User: The target is a DUF7426 domain-containing protein from Microbacteriaceae: MTVSGAVDFAQWAAPDLVLTLGERVYNVVPPSVEQARKVIALAARGEVNLRIVRGKIPEAAQQVLATIGPLERPGLGDAAAQMMADGIPVETIDRMHYYAIFYWTRGKEYADALAVALWAPRADAPDGGDGPAPKARARSPRRSGRNTA

The starting minibinder is: SPDEIYLLMMKKLHKNKDGSITEYTVTVDLFISADGEDVEAIVVFGTKKRIESYYFEPDEISDVTDDNVNDVMNEIYEKAKKQFKKDVDAQ

Co-folded model of the target and the binder:
């Protein structure tokens, strides 16, 4: 039942990211504008740290990263608290957060590929000394024939 | 001004030789420091099979004004797309 004269925008709204873990379902609302800045900065840091992007974390991204609290998970919004209340291990919550960061900034295909590269089980080969996480396989950034000072 | 970060996300379609359509996602991040001196960009092409990313230094990016952000981001996209096509064709 709708209020007369109102427009139900729900059918055109950006959809939630739906994360499942066993029987549990988490609906992650798209980040607000303020949270989106943090999510983009986190993605840039992640890609530099993973060697997907050669270079350094952009200066503006570093400034935004400094504003992110130690327990803040901007990519998950209110879902992070729900996961904690359900007793989900912190390491698993952090993986869901990392996935969400790339989902919001790069899309589902990218996030899925990265998750496989980082976390898919390996049959019998050690991975680069980084423990259980797989390495990223994306190409390095191109350079336009300049040397950065 | 405060530090600014812009994101442009595009879904693109490519028609293959066999007539099939491949969908891929391209994102452009534009990072502008508060003093305007450090303007940097990252472009990421994501398909089911591969991820390619390209970093742009300030000297590779046109001067940004209040009125041209989208034009600058599209210019960066076109530069990265040219390199992406070369990289895909080289394999």
């Amino acid at each position: 039942m709708t209020v007369s004269g109102a427009v139900d925008f729900a059918q055109w709204a950006a959809p939630d990211l739906v994360l499942t873990l066993g029987e549990r379902v988490y609906n992650v609302v798209p980040p607000s504008v303020e949270q989106a800045r943090k999510v983009i900065a986190l993605a840039a840091r992640g890609e530099v740290n993973l060697r997907i992007v050669r270079g350094k974390i952009p200066e503006a991204a570093q400034q935004v990263l400094a504003t992110i609290g130690p327990l803040e998970r901007p990519g998950l919004g209110d879902a992070a608290a729900q996961m904690m209340a359900d007793g989900i291990p912190v390491e698993t919550i952090d993986r869901m957060h990392y996935y969400a960061i790339f989902y919001w900034t790069r899309g589902k295909e990218y996030a899925d590929a990265l998750a496989v590269a980082l976390w898919a089980p390996r049959a019998d080969a050690p991975d680069g000394g980084d423990g259980p996480a797989p390495k990223a396989r994306a190409r390095s950034p191109r350079r336009s024939g300049r040397n950065t000072a | 001004s405060p530090d600014e970060i812009y994101l442009l996300m595009m879904k693109k379609l490519h028609k293959n030789k066999d007539g099939s359509i491949t969908e891929y996602t391209v994102t452009v991040d534009l990072f502008i420091s508060a003093d305007g001196e450090d303007v940097e960009a990252i472009v990421v092409f994501g398909t089911k099979k591969r991820i390619e990313s390209y970093y742009f230094e300030p000297d590779e990016i046109s001067d940004v004004t209040d009125d041209n952000v989208n034009d600058v981001m599209n210019e960066i996209y076109e530069k990265a797309k040219k390199q992406f096509k070369k990289d895909v064709d080289a394999q």

Where do they meet?

Reply: The binder's four strands and nearby loops cover a largely nonpolar target patch around I40, A44, P58 and V64, extending to R106 and Y110. All structures and effects here come from comparing computed models, not from measurement.

User: Does E40->F cost us anything in binding to the target?

Reply: Yes, a large loss is predicted, so the start remains the running best. Binder E40 rests against target P58 and hydrogen-bonds to the backbone of E59. Phenylalanine cannot make that bond, which may explain the loss, but the mutant cannot be placed reliably.

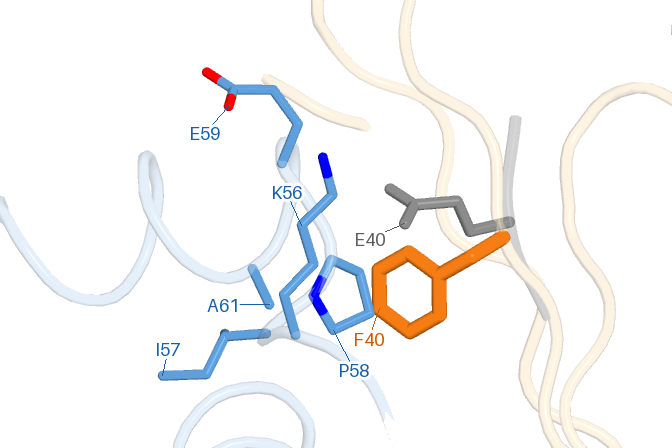
E40->F laid onto the earlier pose near target P58 and E59, with the old side chain gray, the new one orange and target residues blue. Dashes in these pictures mark polar contacts in a single prediction; some don't hold up in repeat predictions, and the text doesn't count them.

User: Could D3->P weaken the interaction?

Reply: Unlikely; it is predicted to strengthen it greatly, and this mutant becomes the running best. In this binder loop, proline keeps the backbone hydrogen bond to target R37 and the contacts with A60 and Q63, and adds V64. Binder F31 and S33 also reach target A60 and E59, respectively, and binder A34 gains a backbone hydrogen bond to target Q63. A rigid, nonpolar ring plausibly suits this helix face better than a charge.

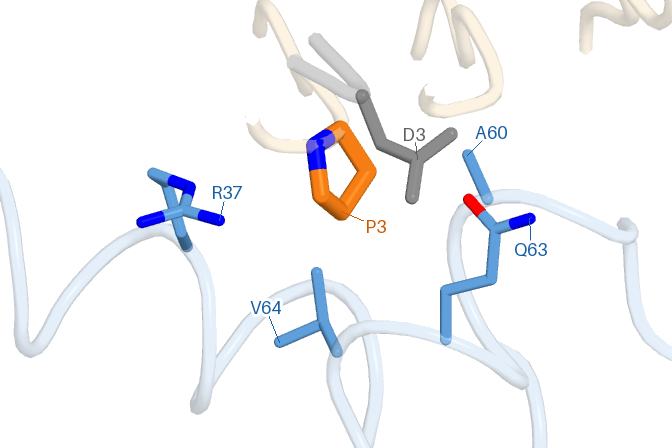
D3->P with target R37, A60, Q63 and V64.

User: How should S33->D rank against the running best?

Reply: About level in predicted binding, so it is not kept. Aspartate in this loop still touches target E59 and adds A60, but placing an acid beside E59 may offset the extra contact.

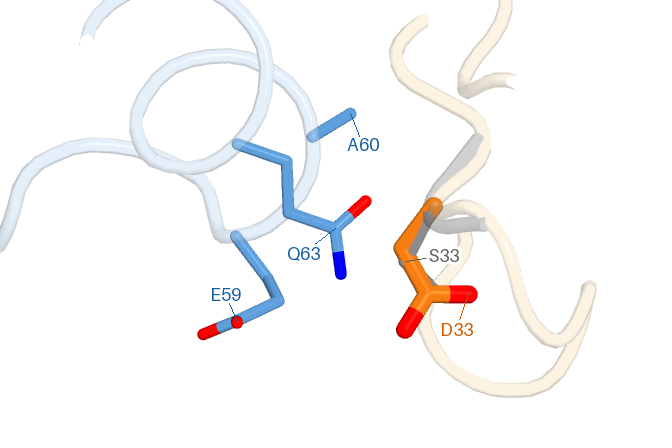
S33->D with target E59, A60 and Q63.

User: Does I5->A help or hurt?

Reply: It hurts predicted binding. On the binder's first strand, isoleucine lies against target I40, A41 and V64, whereas alanine touches R37 and I40. The binder shifts, and its T27 loses a hydrogen bond to target R106. A methyl group is probably too small to fill this hydrophobic spot.

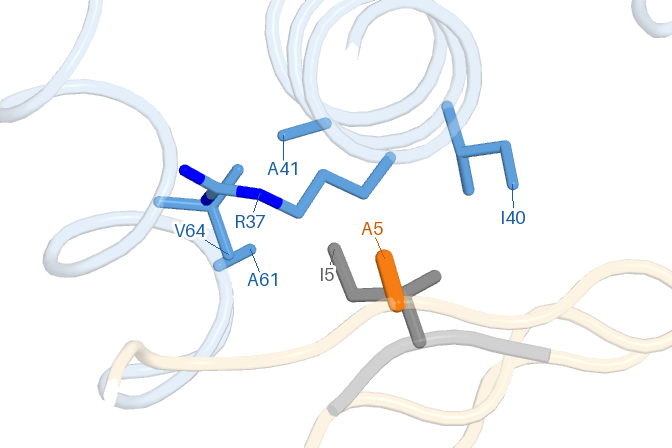
I5->A with target R37, I40, A41 and V64.

User: Does T27->D cost any binding?

Reply: Yes, binding is expected to fall. Threonine on the second strand hydrogen-bonds to target R106. Aspartate keeps contact but loses the bond, the pose moves, and binder M9 leaves that arginine. Geometry seems to matter more here than opposite charge.

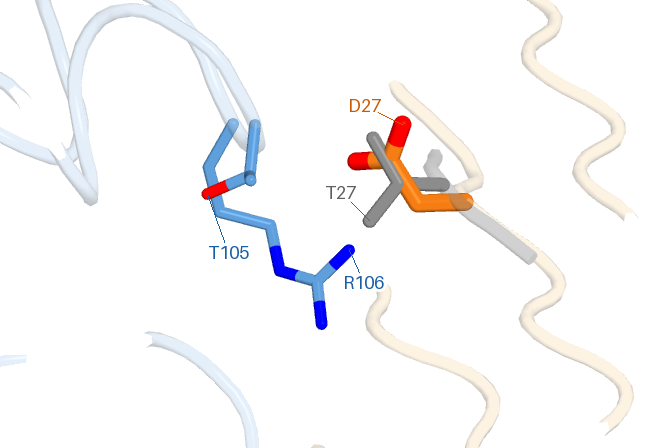
T27->D with target T105 and R106.

User: Could P3->W weaken the interaction?

Reply: Yes, it is predicted to weaken it severely. Of proline's target partners, tryptophan retains only V64, losing A60, Q63 and the backbone hydrogen bond to R37. The binder moves, suggesting that the bulky ring does not fit.

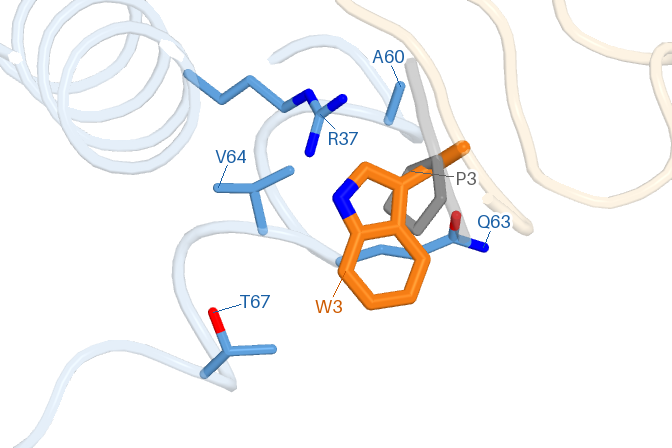
P3->W with target R37, A60, Q63 and V64.

User: Where should M9->R rank?

Reply: Roughly level with the running best in the predictions, so methionine stays. It sits against target T105 and R106, while arginine only grazes the stretch from Y103 to G107. That first-strand packing apparently contributes little.

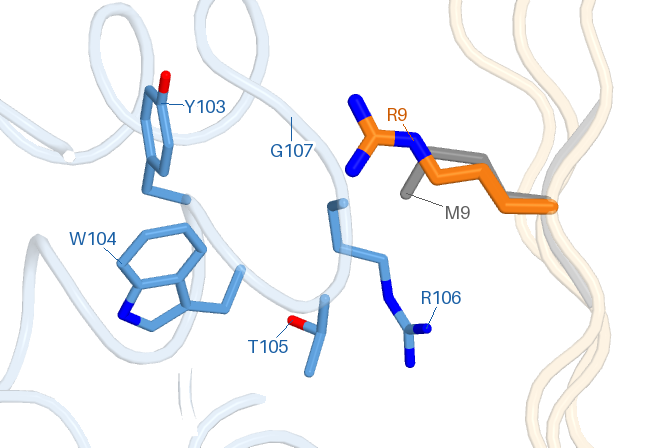
M9->R with target Y103 through G107.

User: Does T47->S help or hurt?

Reply: It helps predicted binding and joins D3->P in the running best. Threonine on the third strand has no lasting target contact. Serine brushes target E109, and a shift in pose brings binder K48 against the same glutamate. The gain may come from that repositioning more than from serine's own contact.

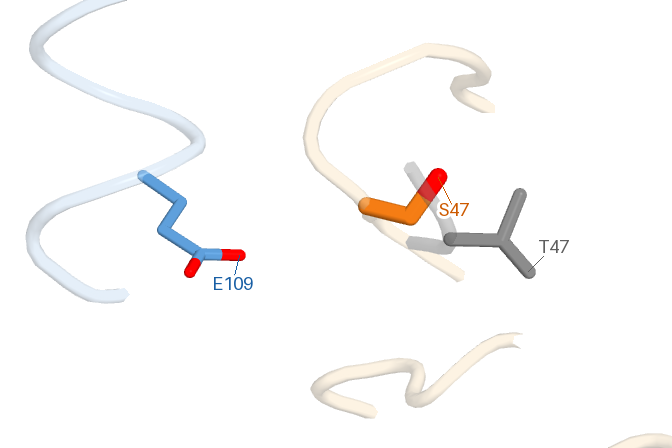
T47->S with target E109.

User: Is there a binding cost to E52->P?

Reply: Yes, a loss is predicted. Neither residue holds a steady target contact, so contacts do not explain it. Proline lacks a backbone amide hydrogen and may distort the binder's fourth strand, consistent with the altered pose.

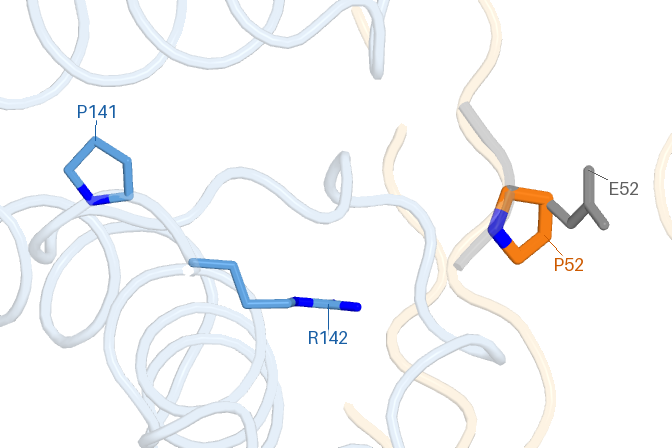
E52->P with target P141 and R142.

User: Could E52->V weaken the interaction?

Reply: Unlikely; modelled binding stays similar, and glutamate is retained. Valine makes only glancing contact with target R137. Since valine suits strands, proline's penalty probably reflects the backbone rather than the missing charge.

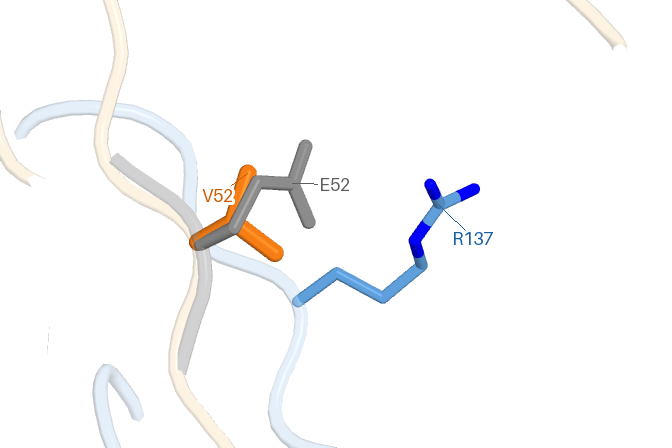
E52->V near target R137, with the old binder laid onto the new pose.

User: How should R50->G rank against the running best?

Reply: About level in computed binding, so it is not carried forward. Neither residue steadily engages the target from this fourth-strand position. As the pose adjusts, binder L7 meets target T105 and binder K48 leaves target E109, changes that may cancel.

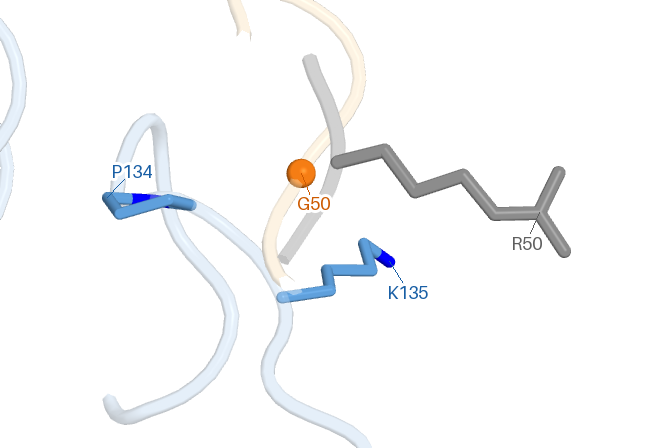
R50->G near target P134 and K135, with the old binder laid onto the new pose.

User: Does S33->W help or hurt?

Reply: It is predicted to hurt. Tryptophan adds target A60 and Q63 to serine's contact with E59, but neighboring binder A34 loses its backbone hydrogen bond to target Q63. The bulk may push the loop out of position.

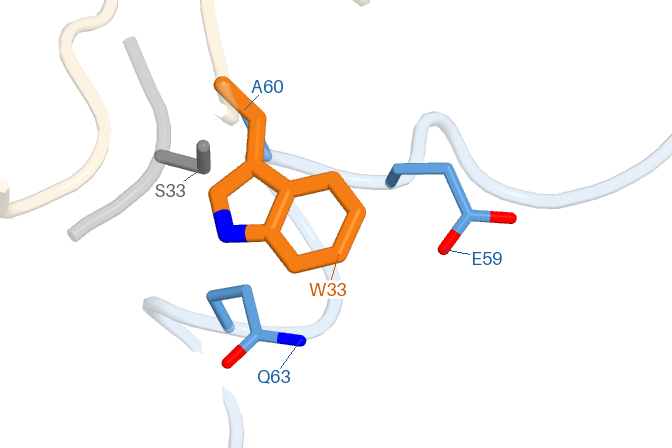
S33->W with target E59, A60 and Q63.

User: Does F31->Y cost us anything?

Reply: Yes, predicted binding drops. From the second strand, both rings nestle among target I40, A44, P58, A60 and A61, but with tyrosine, binder D29 loses contact with target I40. This nonpolar pocket probably offers the hydroxyl little in return for giving up water.

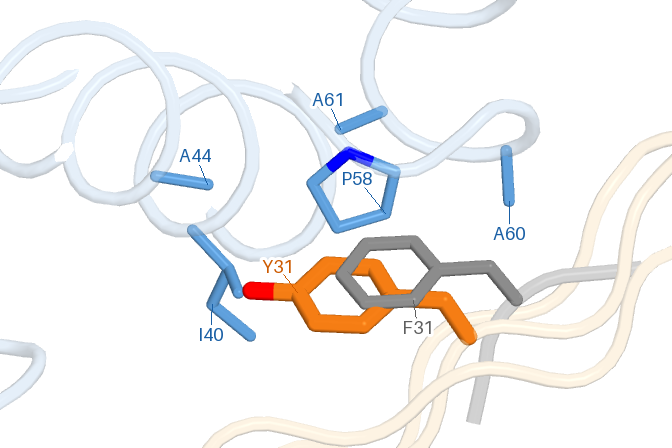
F31->Y with target I40, A44, P58, A60 and A61.

User: Could A34->E weaken the interaction?

Reply: Probably not; it is expected to stay similar, so alanine remains. The hydrogen bond to target Q63 uses this loop residue's backbone and survives the substitution, which may be why the side chain matters little.

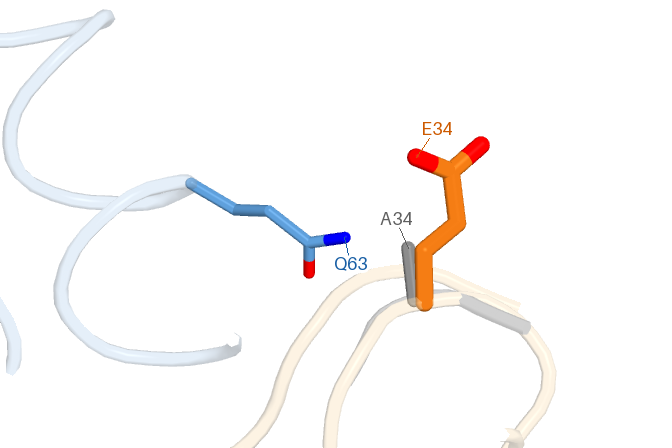
A34->E near target Q63, with the old binder laid onto the new pose.

User: Where should Y55->L rank?

Reply: About even with the running best in predicted binding, and it is not adopted. Tyrosine only skims target V53, R54, K56, R143 and G145, and leucine skims R54 and G55. This fourth-strand position seems peripheral.

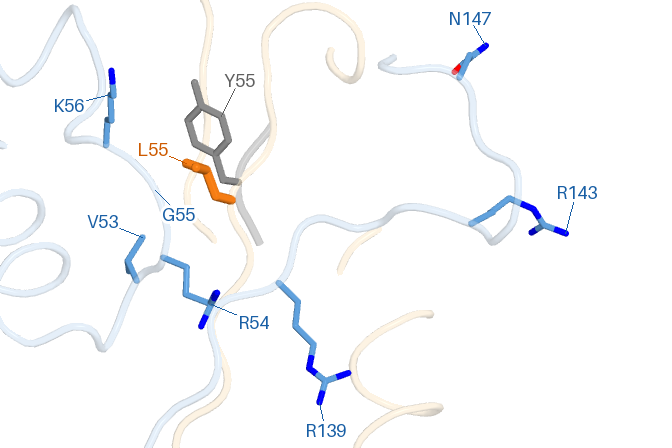
Y55->L with target V53, R54, G55, K56 and R143.

User: Does G46->T help or hurt?

Reply: It helps predicted binding and becomes the running best. Glycine has no stable target contact, whereas threonine lies against target E109 and Y110. The pose shifts, and binder K48 trades simple contact with target E109 for a salt bridge. Threonine may both fill a gap and steady the third strand.

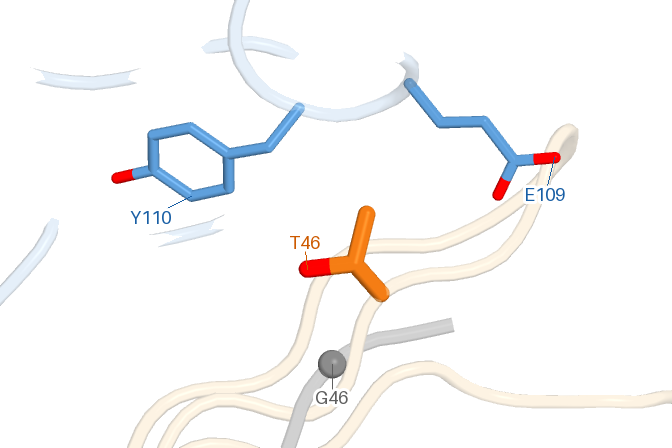
G46->T with target E109 and Y110.

User: Which design is best overall?

Reply: D3->P + G46->T + T47->S, which ranks far above the start in predicted binding and has a confidently modelled interface: SPPEIYLLMMKKLHKNKDGSITEYTVTVDLFISADGEDVEAIVVFTSKKRIESYYFEPDEISDVTDDNVNDVMNEIYEKAKKQFKKDVDAQ

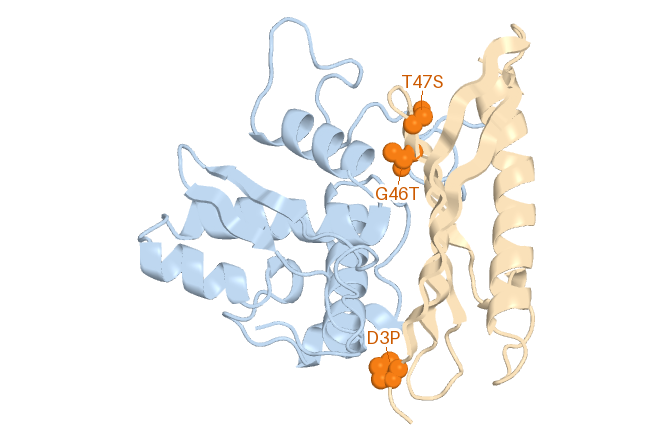
The final complex, with the target pale blue, the binder pale orange and side chains that differ from the start as orange spheres.

User: What does this target want from a binder?

Reply: The predictions favor well-fitted nonpolar side chains on the target patch around I40, A60 and V64: proline at binder position 3, isoleucine at 5 and phenylalanine at 31. Near target E109 and Y110, they favor threonine at binder position 46 and serine at 47, with binder K48 supplying a salt bridge.

They also favor preserving the hydrogen bonds from binder T27 to target R106, binder E40 to the backbone of target E59, and the backbone of binder A34 to target Q63. Binder D29 forms a salt bridge with target R106, and binder V44 and I51 cover target Y110, though no mutant tests these.

Binder positions 9, 34, 50 and 55 tolerate the substitutions tried, without gain. The predictions argue against tryptophan at 3 or 33, alanine at 5, aspartate at 27, tyrosine at 31, phenylalanine at 40 and proline in the strand at 52.